Q: What surface of the target does this nanobody cover? The target is a 3-hydroxyacyl-CoA dehydrogenase C-terminal domain-containing protein from Alveolata.

Target sequence: MGKTCSTSRDTPGFIANRILMPYINEAIFALYENVGTAEDIDKTMKLGTNVPMGPLTLADFVGLDTCLAIMNVLHNDLGDSKYRPCPLLVNYVNAGFLGRKSGRGFYEY

Starting nanobody: QVQLQESGGGLVQAGGSLRLSCAASGTSVSQHEMGWYRQAPGKERELVASIIWLGITNYADSVKGRFTISRDNAKNTVYLQMNSLKPEDTAVYYCAVIKDPTGSLKDATYYWGQGTQVTVSS

Predicted structure:
């Protein structure tokens, strides 16, 4: 877990990235498609899954550049378009909105 | 009530190591963001490391590769392993729990420990 990803396919760090990053990417697609605000998406996921942090808050914590890099690895390695990074994620990274470390991402810090 | 008790600070020579502990009560270290912050004299308090419920961590650039945050959920305790210490690491180190109902930090409440002094001599 954390910012350093393991190379082993059966480690918790690889498993979390394999599932967690596509989950975050889908939340970004929901934002991109105007399904709800960032706050609405996070609140719904916190309440619906009883987790302490919603996916867009989690993305800002991890760093949007890190999320993008991991999605690119998954997309390239697995060869399936369902792992493509959301265009909104790409645009935020290009604009320098990297999350907490940059002072803003999906939220302002 | 939320209480955080830091321990493990002290005087150490440059290049040395220390392990800080933060025992929590009145809250669960597994359900909130936990962080280590530090404050040198005349400076603002700054984030050193944080950990969230999934075990994902963040570090200040100045400590990456030298410090490791971890937790033991059974003991309700958070640790900071500090290796390759430098004189600029000298500060009071504070454990914090961040309770953030919205996830944006806008409405977050920070609960702080008393702090533990770390002094790194050259």
């Amino acid at each position: 877990m954390g910012k350093t990803c393991s190379t082993s396919r059966d480690t918790p760090g690889f498993i979390a990235n394999r599932i967690l990053m596509p989950y975050i990417n889908e939340a970004i697609f929901a934002l991109y498609e105007n399904v709800g605000t960032a706050e609405d998406i996070d609140k719904t996921m916190k309440l619906g899954t009883n987790v302490p942090m919603g996916p867009l808050t989690l993305a800002d914590f991890v760093g949007l550049d890190t999320c993008l890099a991991i999605m690119n690895v998954l997309h390239n390695d697995l060869g399936d378009s369902k792992y493509r990074p959301c265009p909104l994620l790409v645009n935020y990274v290009n604009a320098g909105f990297l999350g907490r470390k940059s002072g803003r991402g999906f939220y302002e810090y | 009530q939320v209480q955080l008790q830091e321990s493990g600070g002290g005087l150490v020579q440059a290049g040395g190591s220390l392990r800080l502990s933060c025992a929590a009560s009145g809250t669960s270290v597994s359900q909130h963001e936990m962080g280590w912050y530090r404050q040198a004299p005349g400076k603002e308090r700054e984030l050193v490391a944080s950990i969230i419920w999934l075990g994902i961590t963040n570090y200040a650039d100045s400590v990456k590769g030298r410090f490791t945050i971890s937790r033991d959920n059974a003991k309700n305790t958070v640790y900071l392993q500090m290796n390759s210490l430098k004189p600029e690491d000298t500060a009071v180190y504070y454990c914090a729990v961040i309770k953030d109902p919205t996830g944006s930090l806008k409405d977050a409440t920070y609960y702080w420990g008393q702090g533990t002094q770390v002094t790194v001599s050259s």

A: It covers a hydrophobic patch of helix and loop around target Pro52, Met53 and Phe61, bordered by Lys46, Arg100, Tyr107 and Tyr109. Numbering is sequential along each chain, without an antibody scheme. All structures and outcomes here are computed predictions, untested by experiment.

Q: Binder Gln31 in CDR1 grazes target Pro52, and Ile56 in CDR2 rests against target Met1, Phe61 and Val62. Does Gln31Leu/Ile56Met weaken binding?

A: Yes, predicted binding is weaker, so the starting design remains the parent, the best so far. Leu31 still only grazes Pro52. Met56 trades target Met1 for Leu20, which binder Leu54 loses, perhaps unsettling CDR2 packing.

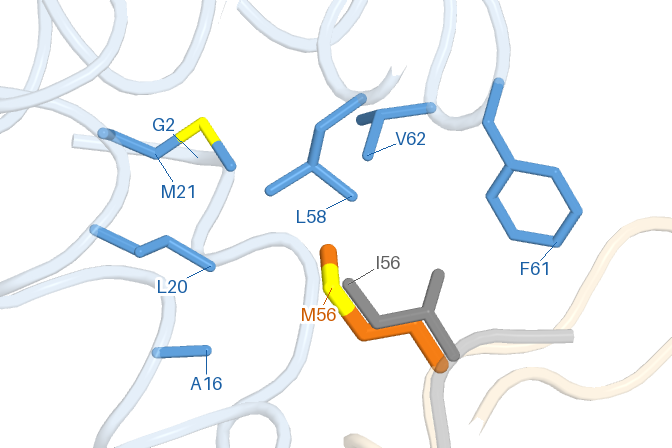
Ile56Met near target Leu20, Phe61 and Val62, with the old side chain gray, the new one orange and target residues blue. In every panel, a dashed line is a polar contact in that particular model; the text goes by what most predictions agree on, which may be fewer bonds.

Q: Binder Ser50 and Asn58 touch target Phe61, with Asn58 hydrogen-bonding to its backbone, while Thr102 in CDR3 skims target Thr57 and Tyr107. Is Ser50Gly/Asn58His/Thr102Asp an upgrade?

A: No, it is a large predicted downgrade. No reliable binding pose emerges. Disturbing both Phe61 contacts may be responsible, but the mutations cannot be separated.

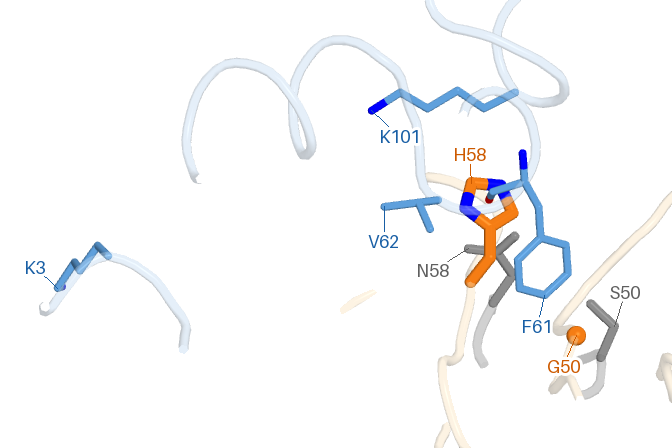
Asn58His and Ser50Gly near target Phe61, Val62 and Lys101.

Q: The backbone of Gly103 in CDR3 hydrogen-bonds to target Thr57. Should I worry about Gly103Leu?

A: Yes, binding is predicted to worsen sharply, and the nanobody's placement becomes uncertain. This single mutation suggests that the loop needs glycine's small size or backbone freedom.

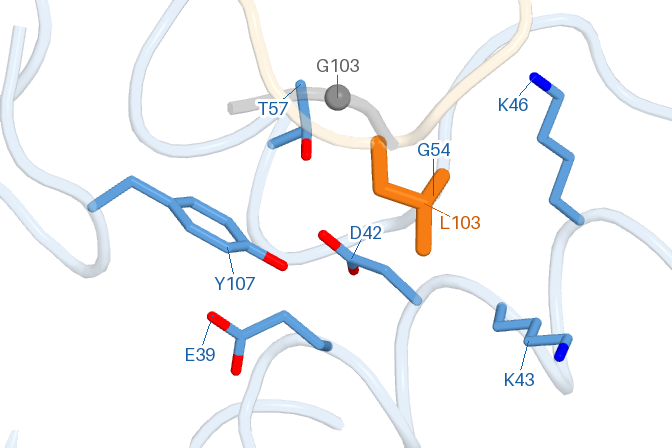
Gly103Leu near target Asp42, Lys43 and Thr57.

Q: Binder Ser50 meets target Phe61, and Leu105 in CDR3 lies against target Arg100 and Tyr109. Does Ser50Glu/Leu105Gln make a weaker binder?

A: Yes, it is predicted to be weaker, with no dependable pose. A charge beside Phe61 or a polar replacement for leucine could each spoil packing.

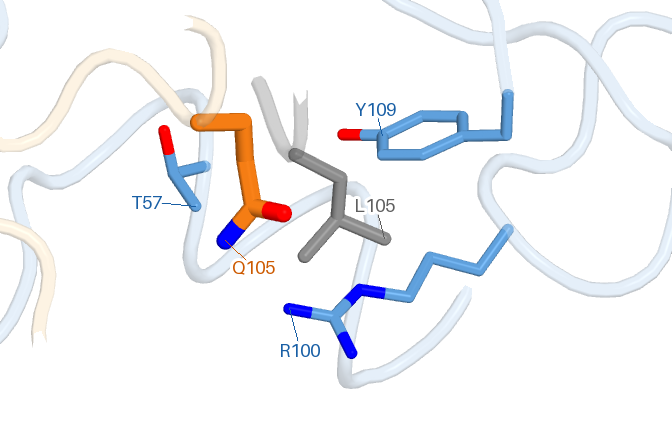
Leu105Gln near target Thr57, Arg100 and Tyr109.

Q: Ile52 in CDR2 sits against target Met53 and Phe61, and binder Leu105 against target Arg100 and Tyr109. Does Ile52Tyr/Leu105Phe improve on the parent?

A: No, modelled binding is far worse. There is no trustworthy pose to inspect, but the rings may be too bulky where branched side chains fit.

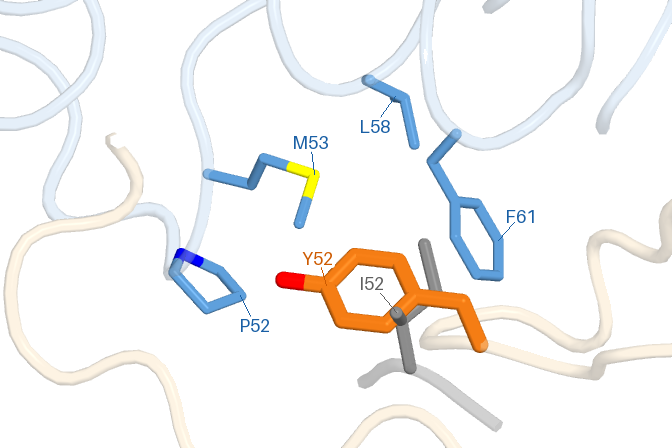
Ile52Tyr near target Met53, Leu58 and Phe61.

Q: Trp53 in CDR2 covers target Val51, Pro52 and Met53. Binder Ser104 touches target Tyr107, next to Leu105 on target Arg100 and Tyr109. Could Trp53Phe/Ser104Tyr/Leu105Thr wreck binding?

A: Yes, a large loss is predicted, and the binding geometry is unresolved. Two loops change together, so no single mutation can take the blame.

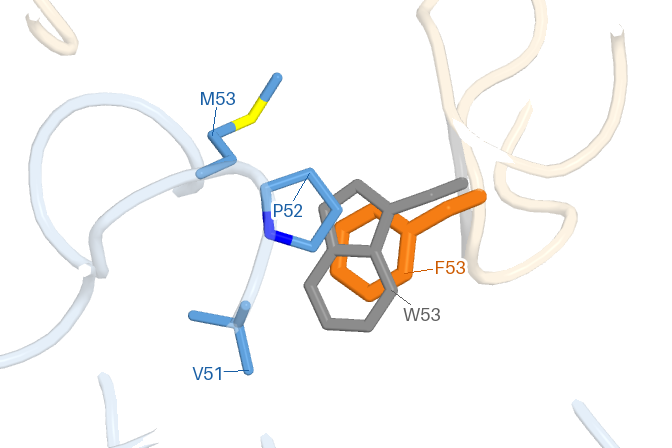
Trp53Phe beside target Val51, Pro52 and Met53.

Q: With binder Ser50 and Asn58 on target Phe61, and binder Ser104 on target Tyr107, does Ser50Gln/Asn58Ser/Ser104Glu weaken binding?

A: Yes, greatly, according to the prediction, which gives no reliable pose. Longer replacements for the serines may crowd the interface, and Ser58 may be too short to reach Phe61.

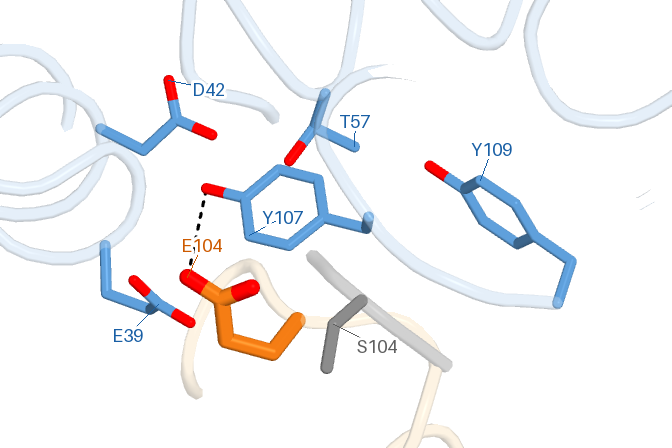
Ser104Glu near target Glu39, Asp42 and Tyr107.

Q: Binder Gln31 brushes target Pro52, and Pro101 in CDR3 makes a backbone hydrogen bond to target Lys46. Is Gln31Arg/Pro101Tyr an upgrade?

A: Yes, it is a predicted upgrade and becomes the parent. Arg31 settles against Pro52. Tyr101 keeps the backbone bond, meets target Met53 and hydrogen-bonds to target Arg100, while binder Thr102 gains contact with target Lys43. Tyrosine plausibly suits this spot by offering both a ring for packing and a polar tip.

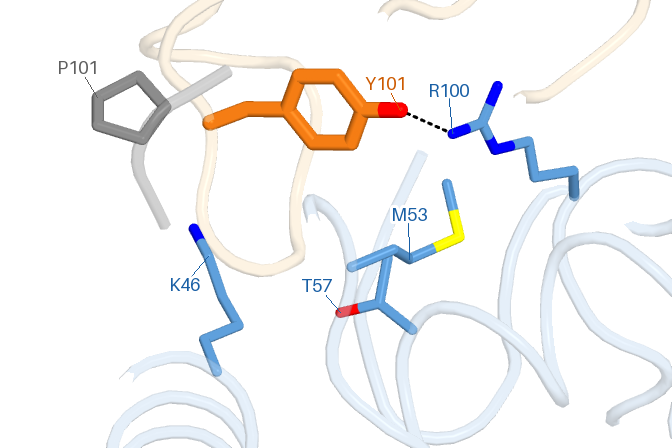
Pro101Tyr among target Lys46, Met53 and Arg100.

Q: In this parent, binder Asn58 simply rests on target Phe61. Should Asn58Arg worry me?

A: No, it is expected to enhance binding, and it is carried forward. Arg58 lies against both target Phe61 and Arg100. The neighbouring positive charges should repel, so the added packing may outweigh that cost, though the contacts do not fully explain the gain.

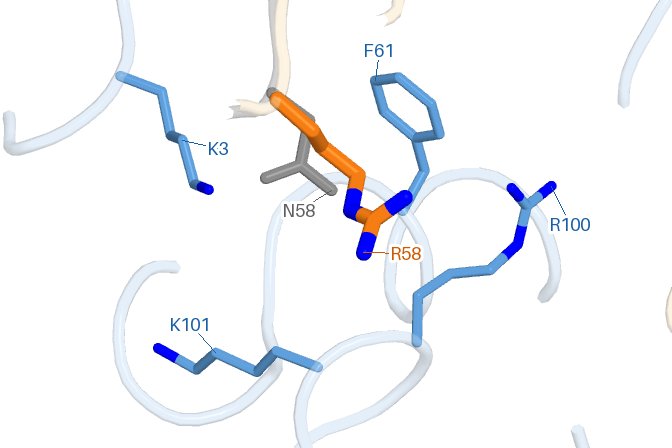
Asn58Arg near target Phe61, Arg100 and Lys101.

Q: Binder His32 in CDR1 has no steady contact, Trp53 covers target Pro52 and Met53, and binder Thr57 skims target Phe61. Does His32Asn/Trp53Tyr/Thr57Ser make a weaker binder?

A: No, a stronger one in the prediction, and this becomes the parent. Tyr53 covers target Val51 as well as Pro52 and Met53, Ser57 lightly brushes target Gly2, Thr4 and Phe61, and Asn32 has no lasting contact. The smaller ring may fit better, but this step does not isolate it.

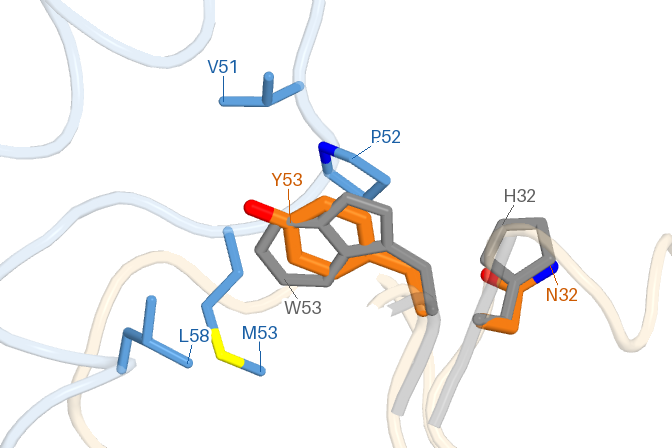
Trp53Tyr and His32Asn with target Val51, Pro52 and Met53.

Q: Binder Arg31 now lies on target Pro52 and hydrogen-bonds to the backbone of target Asn50. Is the reversion Arg31Gln an upgrade?

A: No, it is a sideways move in predicted binding, so the parent keeps Arg31. Gln31 only grazes Pro52, and binder Ser50 loses target Phe61. Arginine's contacts seem dispensable, hinting that Tyr101 supplied more of their joint gain.

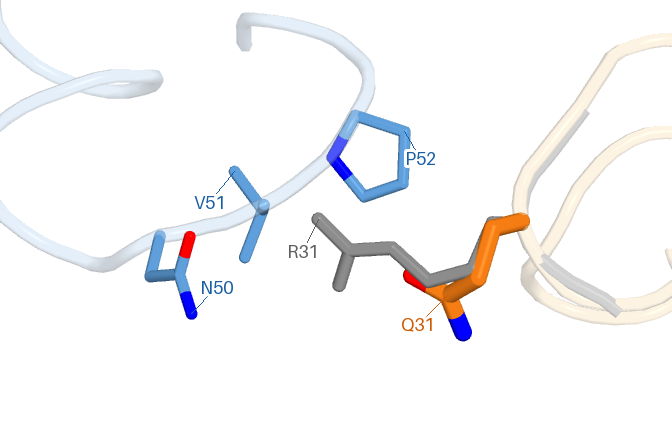
Arg31Gln beside target Asn50, Val51 and Pro52.

Q: Binder Arg31 contacts target Asn50 and Pro52, while Leu54 in CDR2 nestles against target Leu20 and Leu58. Is Arg31His/Leu54Gly cause for concern?

A: Yes, binding is predicted to worsen. His31 scarcely reaches Pro52, Gly54 makes no steady contact, and binder Ile56 loses target Val62. Since position 31 tolerates glutamine, losing leucine's hydrophobic packing is the likelier cause.

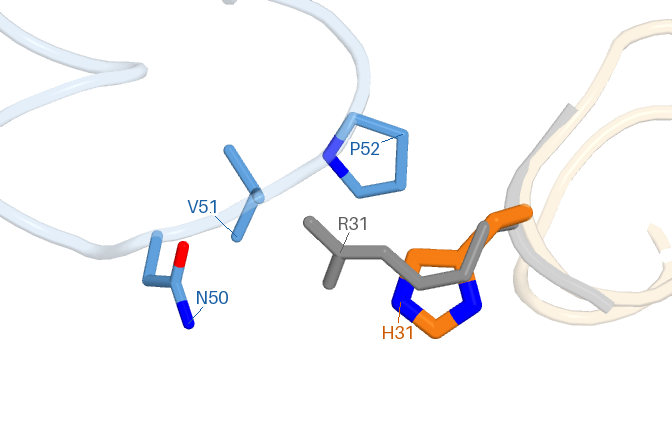
Arg31His beside target Asn50, Val51 and Pro52.

Q: Binder Arg58 touches target Phe61 and the like-charged Arg100. Does Arg58Phe weaken binding?

A: Yes, computed binding is weaker. Phe58 keeps Phe61 but exchanges target Arg100 for Lys101, and binder Tyr101 regains a hydrogen bond to Arg100. Removing the like charge is evidently not enough; arginine's flexible, polar side chain may suit this edge better than a rigid ring.

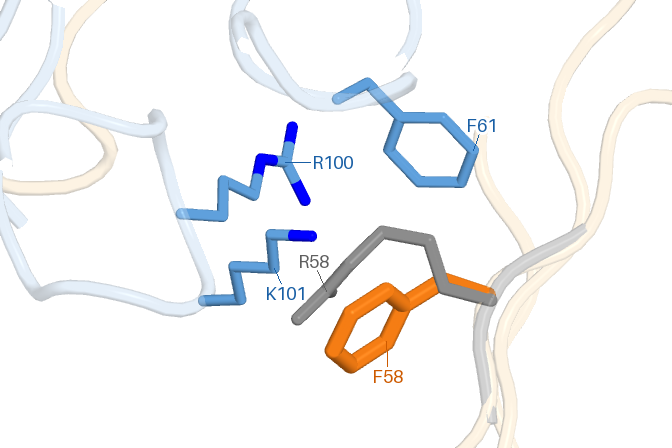
Arg58Phe near target Phe61, Arg100 and Lys101.

Q: Binder Ser57 skims target Gly2, Thr4 and Phe61. In CDR3, the Gly103 backbone now bonds to target Tyr109, while Ser104 touches target Tyr107 and hydrogen-bonds to the Glu108 backbone. Is Ser57Thr/Gly103Leu/Ser104Phe an upgrade?

A: No, it is a steep predicted downgrade. Thr57 grazes Phe61, Leu103 hardly reaches target Glu39, and Phe104 has no stable partner. Binder Tyr101 and Thr102 lose their backbone bonds to target Lys46 and Thr57, and binder Ser50 leaves Phe61. CDR3 probably cannot seat properly, consistent with Gly103Leu alone.

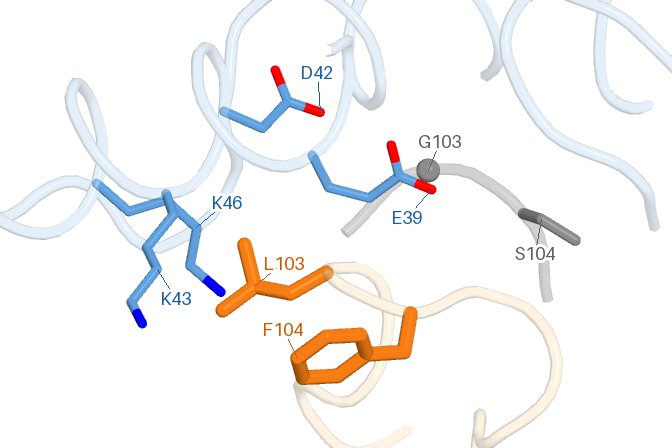
Gly103Leu and Ser104Phe near target Glu39, Asp42 and Lys43, with the old binder laid onto the new pose.

Q: Binder Arg31 contacts target Asn50 and Pro52, Leu54 meets target Leu20 and Leu58, and Ile56 meets target Phe61 and Val62. Should I worry about Arg31Met/Leu54Met/Ile56Trp?

A: Yes, binding is expected to suffer. Met31 keeps only Pro52, Met54 just brushes Leu20, and binder Ser50 loses Phe61. Trp56 adds target Leu20 and Met21, and binder Tyr53 bonds to the target Met53 backbone. As with Ile56Met, a longer residue at 56 may intrude on position 54's packing.

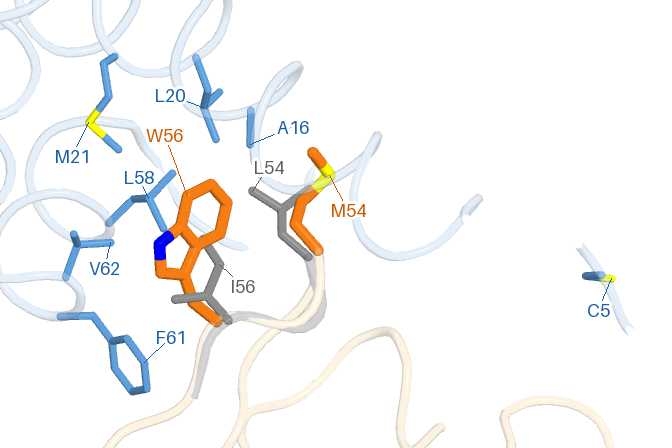
Ile56Trp and Leu54Met near target Leu20, Met21, Phe61 and Val62.

Q: Binder Tyr53 covers target Val51, Pro52 and Met53, while Ser57 brushes target Gly2, Thr4 and Phe61. Does Tyr53Phe/Ser57Thr weaken binding?

A: No, predicted binding is about unchanged, and the parent stays. Phe53 keeps the same partners, and Thr57 grazes only Phe61. The ring at 53 seems to matter more than its hydroxyl.

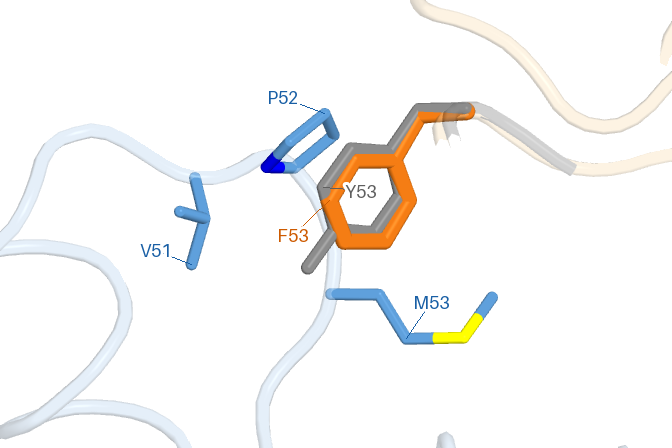
Tyr53Phe beside target Val51, Pro52 and Met53.

Q: Binder Ile56 rests on target Phe61 and Val62, Gly103 bonds to target Tyr109, and Ser104 engages target Tyr107 and Glu108. Is Ile56Lys/Gly103Met/Ser104Asn an upgrade?

A: No, it is a major predicted downgrade, and the pose shifts. Lys56 retains only Phe61, Met103 lies against target Glu39, Asp42 and Lys43, and Asn104 holds no steady contact. Binder Ser50 loses Phe61, and Thr102 loses its bond to target Thr57. Replacing glycine probably displaces CDR3, and lysine may suit the hydrophobic patch poorly.

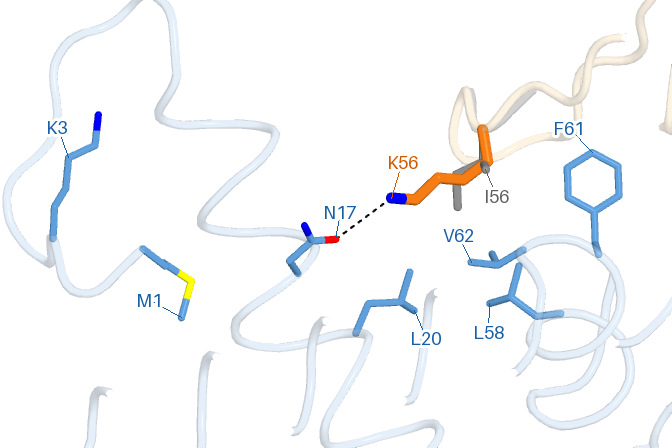
Ile56Lys near target Leu20, Phe61 and Val62.

Q: Binder Ile52 sits on target Met53 and Phe61, and Leu105 on target Arg100 and Tyr109. Might Ile52Tyr/Leu105Lys wreck binding?

A: Yes, predicted binding falls sharply, with no dependable pose. Tyrosine may overfill position 52, and lysine may be repelled by Arg100, but neither mutation appears alone.

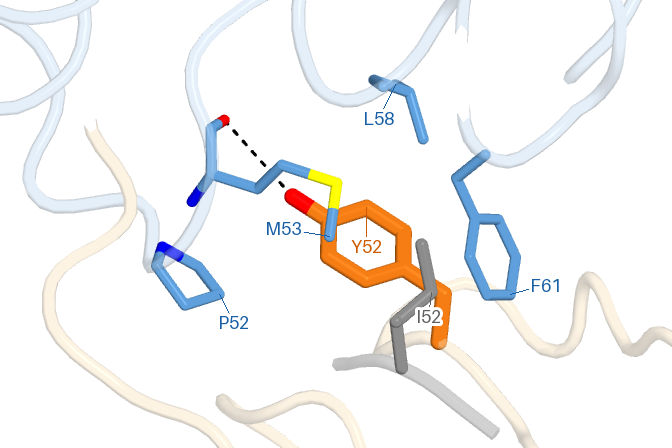
Ile52Tyr beside target Pro52, Met53 and Phe61.

Q: Which design comes out best overall?

A: The one carrying Gln31Arg/His32Asn/Trp53Tyr/Thr57Ser/Asn58Arg/Pro101Tyr. It is predicted to bind far better than the start, with a confidently modelled interface.

Final sequence: QVQLQESGGGLVQAGGSLRLSCAASGTSVSRNEMGWYRQAPGKERELVASIIYLGISRYADSVKGRFTISRDNAKNTVYLQMNSLKPEDTAVYYCAVIKDYTGSLKDATYYWGQGTQVTVSS

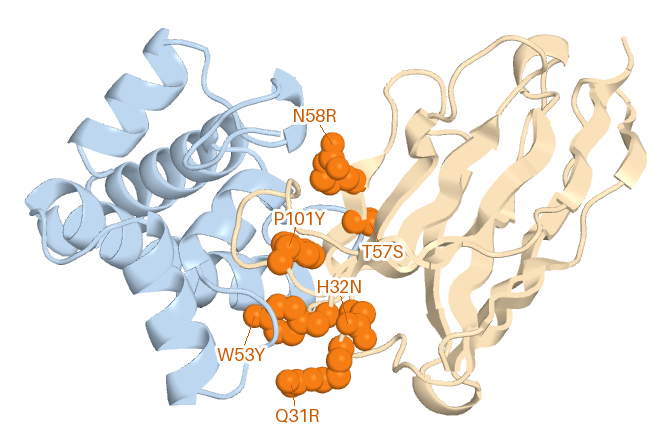
The whole final complex, with the target pale blue, the binder pale orange and side chains that differ from the start as orange spheres.

Q: What does this target want from a binder?

A: The predictions favor branched hydrophobic residues in CDR2, with Ile52, Leu54 and Ile56 covering the patch around target Leu20, Met53 and Phe61. They favor tyrosine or phenylalanine at binder position 53, over target Pro52, and arginine at 58 despite the nearby target Arg100. Binder Glu33 forms a salt bridge with that target arginine, though no step probes its value. Position 31 accepts arginine or glutamine.

In CDR3 they favor Tyr101 against target Met53, a compact Thr102, Gly103 and Ser104 making hydrogen bonds that involve backbone atoms, and Leu105 against target Arg100 and Tyr109. The clearest thing to avoid is bulk at 103. On the less direct evidence of combined mutations, they also disfavor replacing Ser50 or Leu105, enlarging positions 52, 56 or 104, and removing the Leu54 side chain.